# Substitutions in a minibinder against a DUF1844 domain-containing protein

The target was a bacterial DUF1844 domain-containing protein.

Target sequence: MNETTTPEFDKHDQSLMMLALNLQTGALVQLGKLADPQSGQMRRDLEGARLSIDLLDMLKAKTKGNAHPEVAGLLSRAAMDLKLNYMDELKKERQEAAPAADAEAAPDPAPDPASDPASDEGGSPS

Starting binder sequence: SDDEEYEYFIKMAEQLLEQMEKMLESLEDSDDVPEDQLEQLRDLYDKLEDYAALLKDNPDDEEAEDKAFKLLKKFRKIMNEIIANNPAFFFAQ

Nothing was measured in the laboratory: all structures and all effects of substitutions were computational predictions.

## The helix 1 and helix 3 face

The first variant carried E5N in binder helix 1, where E5 lay against target L90 and near the like charge of target E93. Predicted affinity was essentially unchanged, and the starting design remained the running best. N5 still touched L90, which suggested that the nearby repulsion had cost little.

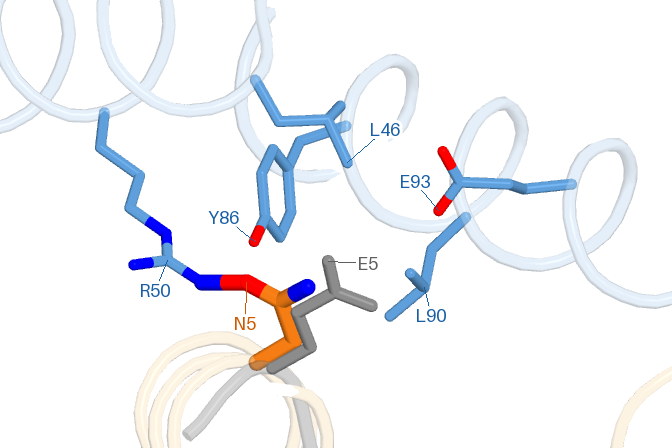
E5N near target L90 and E93, with the old side chain in gray, the new one in orange and target residues in blue. In every panel, a dashed line is a polar contact in that particular model; a bond that most other predictions lack is treated as absent in the text.

In binder helix 3, E65Q replaced a glutamate that formed a salt bridge with target R94. Predicted affinity fell. The variant could not be placed reliably on the target, but a neutral amide would be expected to forfeit that charge pair.

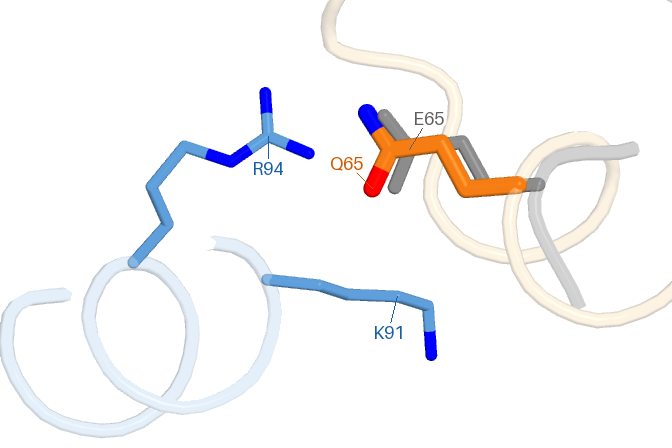
E65Q laid onto the earlier design's pose, beside target K91 and R94.

L16N changed a helix 1 leucine that rested on target M80 and K83. The result was a predicted loss. No dependable binding arrangement emerged, plausibly because a short, polar asparagine was a poor partner for methionine and the hydrocarbon stem of lysine.

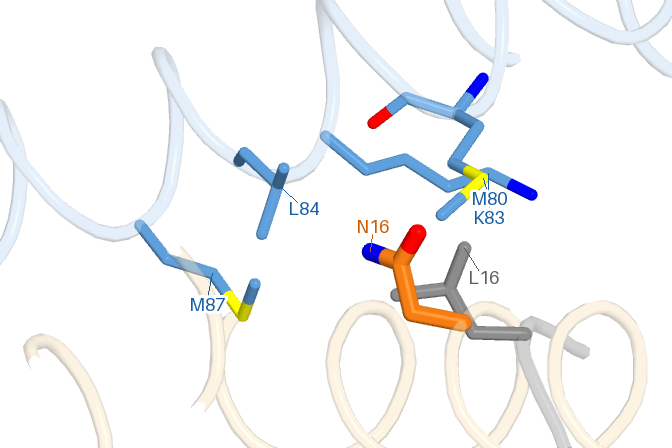
L16N with target M80, K83, L84 and M87.

F69L exchanged a helix 3 aromatic ring, in contact with target L84, M87 and D88, for a smaller branched side chain. Predicted affinity rose sharply, and this variant became the running best. The binder shifted, with L69 meeting target M87, D88 and K91. Binder Y6 now touched target R94, while target K91 gained packing from binder F9 and a salt bridge with binder E65. Leucine may have kept the site nonpolar while letting both helices settle into a better fit.

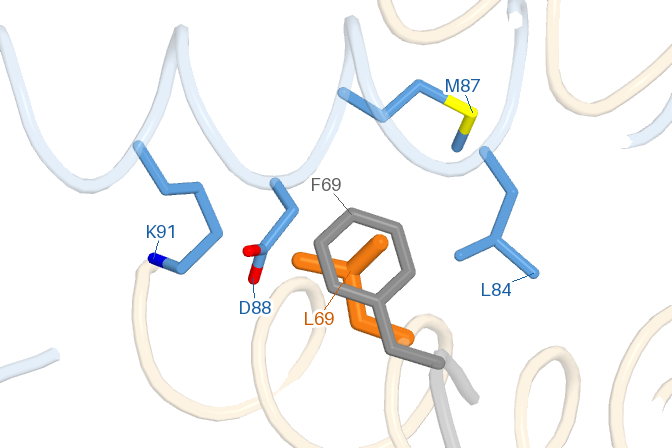
F69L among target L84, M87, D88 and K91.

## Polar contacts along the target helix

On the F69L background, R76A shortened a helix 3 arginine that paired with target D81 and leaned on target L84. The substitution was predicted to be damaging. A76 touched only target M80, and although binder D66 gained packing against target K91, binder Q19 and F90 lost contact with target M80 and E70, respectively. Both the charge and the reach of arginine probably mattered.

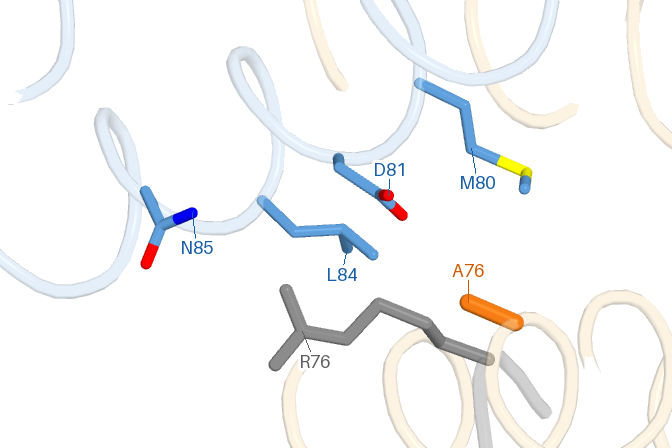
R76A with target M80, D81, L84 and N85.

One helical turn away, K73Q replaced a binder lysine that lay along target L84 and formed a salt bridge with target D88. A large predicted loss followed. Q73 made no lasting contact, and binder Y6, F9 and Q19 lost packing against target R94, K91 and M80, respectively. The charge pair may have helped hold the wider interface in register.

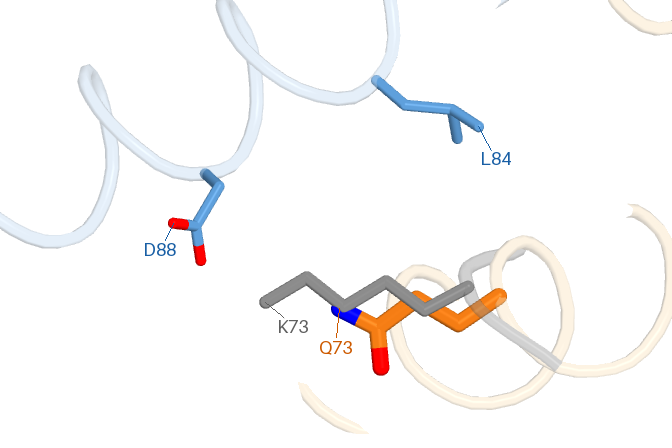
K73Q beside target L84 and D88.

Q19N removed one methylene from a helix 1 glutamine that hydrogen-bonded to the backbone of target S76 and touched target M80. Predicted affinity fell steeply. The modelled placement was too uncertain to show new contacts, but because the amide was retained, insufficient reach was a likely cause.

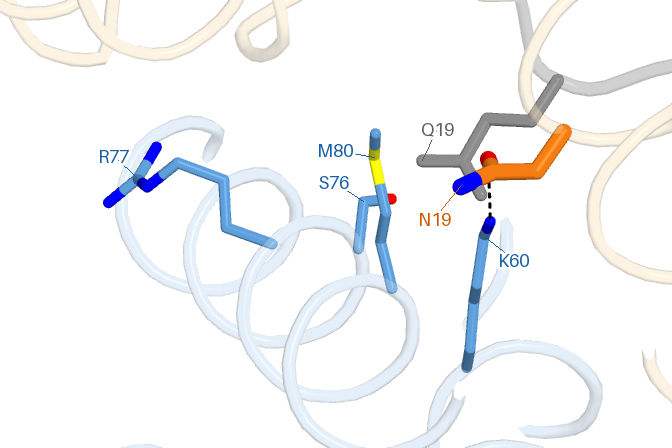
Q19N near target K60, S76, R77 and M80.

## Around target M87 and K91

F9Y added a hydroxyl to the helix 1 ring that sat against target M87, L90 and K91. This was predicted to be severely damaging. The binder moved, and Y9 kept M87 and L90 but not K91. Binder Y8 gained a hydrogen bond to target D54, while binder L72 and F90 parted from target M87 and E70, respectively. The largely nonpolar site apparently could not accept the hydroxyl without rearranging.

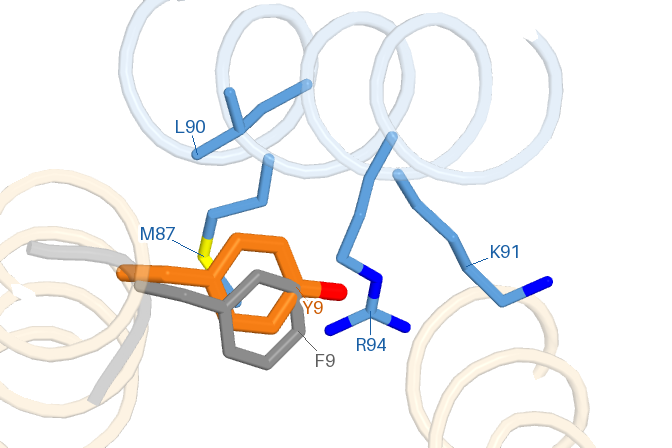
F9Y with target M87, L90, K91 and R94.

E65L made binder position 65 hydrophobic. In the running best, its glutamate packed against target K91 and formed salt bridges with both K91 and R94. The predicted loss was large. L65 retained only the K91 packing, and binder Y6, F9 and L69 lost contact with target R94, K91 and D88, respectively. New hydrogen bonds from binder Y8 to target D54 and the R50 backbone evidently did not compensate. Together with E65Q, this pointed to a need for negative charge here.

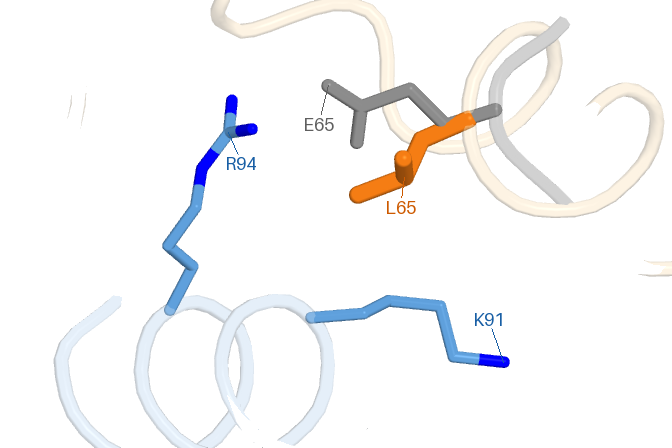
E65L beside target K91 and R94.

M12F placed a ring in helix 1 where methionine contacted target I53, K83, Y86 and M87. It brought a predicted gain, and the design with both F69L and M12F became the running best. F12 touched the same target residues. Elsewhere, binder E4 gained a salt bridge with target R50, and binder Q19 lost its hydrogen bond to target S76. The larger, more rigid side chain probably filled this hydrophobic pocket more completely.

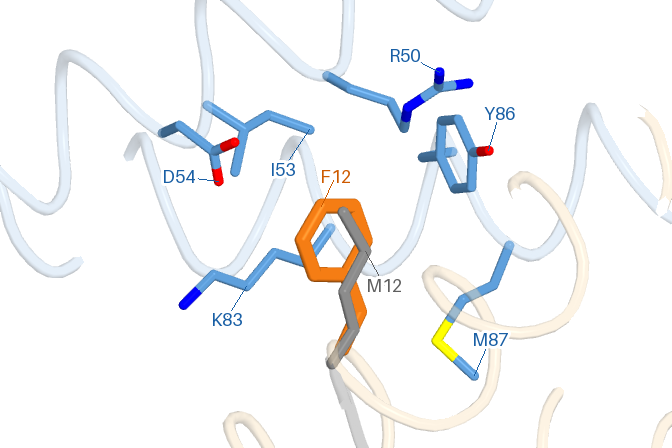
M12F among target I53, K83, Y86 and M87.

## Around target D81 and L84

In the new running best, K73A truncated the binder lysine that packed against target L84 and D88 and paired with the latter's charge. Predicted affinity dropped sharply. A73 had no persistent partner, and binder F9 lost contact with target K91. As with K73Q, the likely cause was removal of a side chain that supplied both a nonpolar stem and a positive tip.

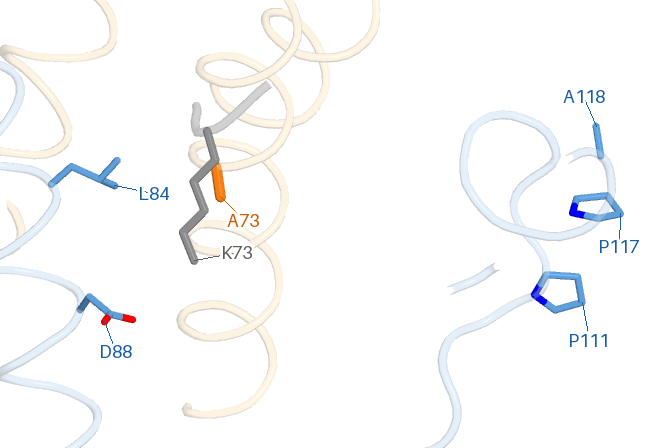
K73A with target residues including L84 and D88.

N80F introduced an aromatic ring at a helix 3 position whose asparagine had no stable contact with the target. The substitution was predicted to be damaging. F80 only grazed target D81, and binder K73 came away from target L84. A carboxylate presumably offered the ring little, and the added bulk may have disturbed nearby packing.

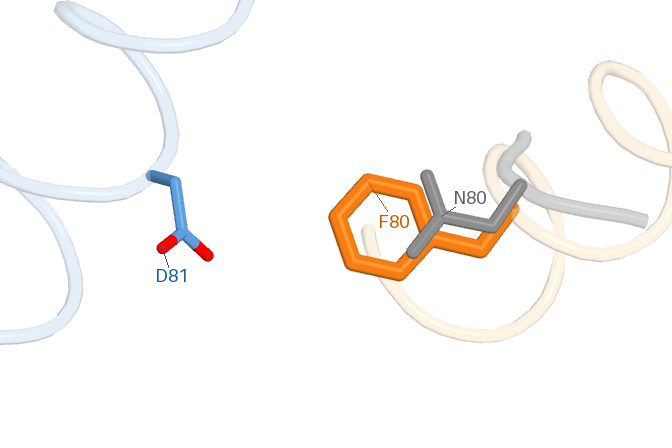
N80F near target D81.

L16N was then tried on this background, in which the binder leucine touched target M80, K83 and L84. Predicted affinity fell by a wide margin. Again the binder had no reliable placement, and the two results together suggested that this position needed a hydrophobic side chain.

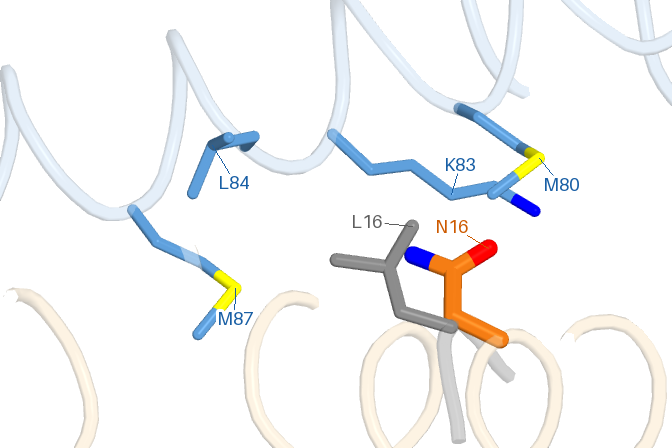
L16N laid onto the earlier design's pose, with target M80, K83, L84 and M87.

## The ends of helix 1 and helix 4

L27A trimmed a leucine late in binder helix 1 that made no consistent target contact. It was predicted to be tolerated, but was not carried forward. A27 likewise stayed clear of the target, which probably explained the neutral result. Binder Q19 regained its hydrogen bond to target S76, while binder K73 lost its packing against target L84.

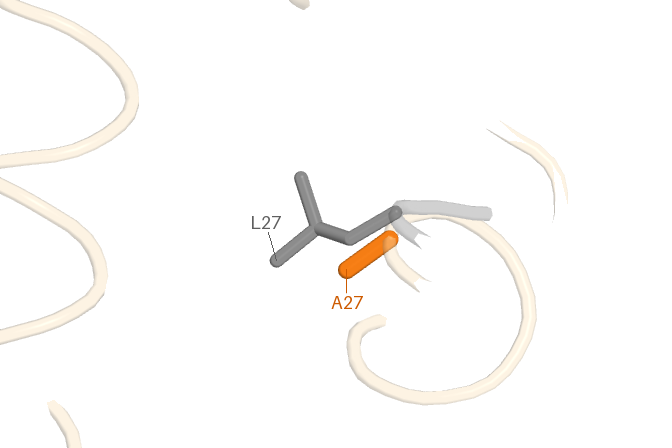
L27A, with no target residue close enough to be drawn.

In binder helix 4, F90P replaced a ring that lay across target G73, L74 and R77. Predicted affinity held about level, and the running best was retained. The binder shifted, P90 merely brushed target P69 and G73, and binder F91 lost contact with P69. This patch therefore seemed to contribute little, despite its hydrophobic packing.

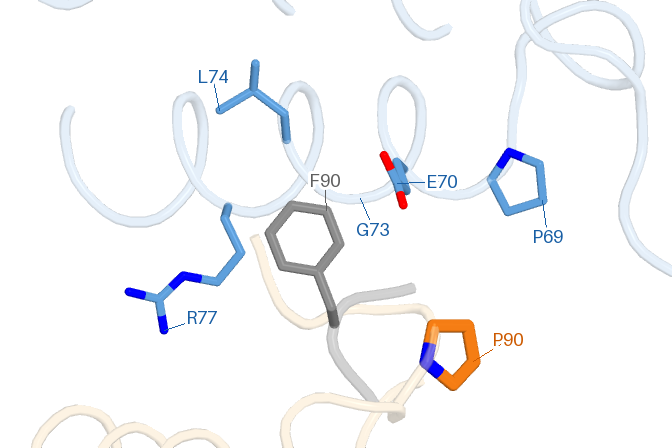
F90P with target P69, E70, G73, L74 and R77.

Y6D put an acid near the start of binder helix 1, where tyrosine rested against target R94. There was no clear predicted gain or loss, so the substitution was not kept. D6 formed a salt bridge with R94, apparently trading one interaction for another of similar value.

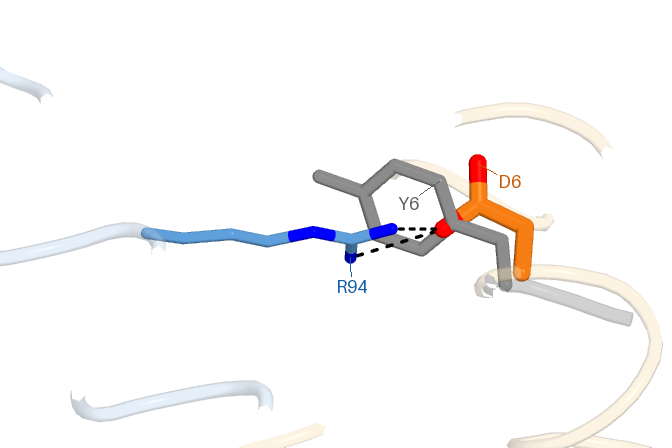
Y6D beside target R94.

## The interface as a whole

The best design overall combined M12F and F69L. Its predicted affinity was far above that of the starting design, and its interface was modelled with confidence.

Final binder sequence: SDDEEYEYFIKFAEQLLEQMEKMLESLEDSDDVPEDQLEQLRDLYDKLEDYAALLKDNPDDEEAEDKALKLLKKFRKIMNEIIANNPAFFFAQ

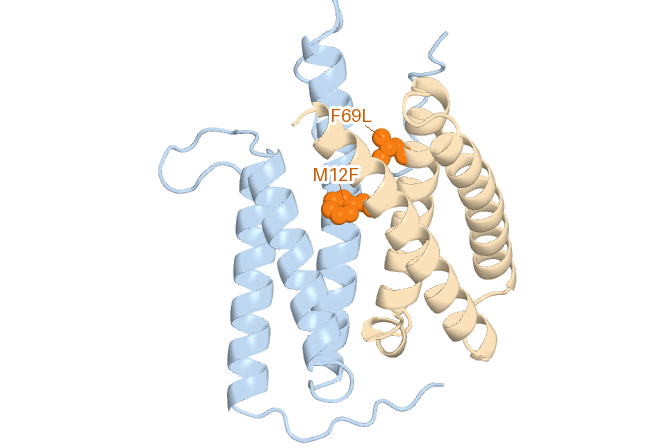
The final complex, with the target in pale blue, the binder in pale orange and the side chains changed by M12F and F69L as orange spheres.

The predictions favored a binder whose helices 1 and 3 covered the target's nonpolar stripe of M80, L84, Y86, M87 and L90 with side chains of well-matched size. That meant phenylalanine at binder positions 9 and 12 and leucine at 16 and 69. More bulk helped at 12, whereas less helped at 69.

Around this core, they favored long polar side chains: binder E65 facing target K91 and R94, binder K73 facing target D88, binder R76 facing target D81, and binder Q19 reaching target M80. They argued against neutralizing those charges, shortening position 19, adding polarity at 9 or 16, or placing phenylalanine at binder position 80. Binder positions 5, 6, 27 and 90 each tolerated the one substitution tried and appeared to offer the most freedom.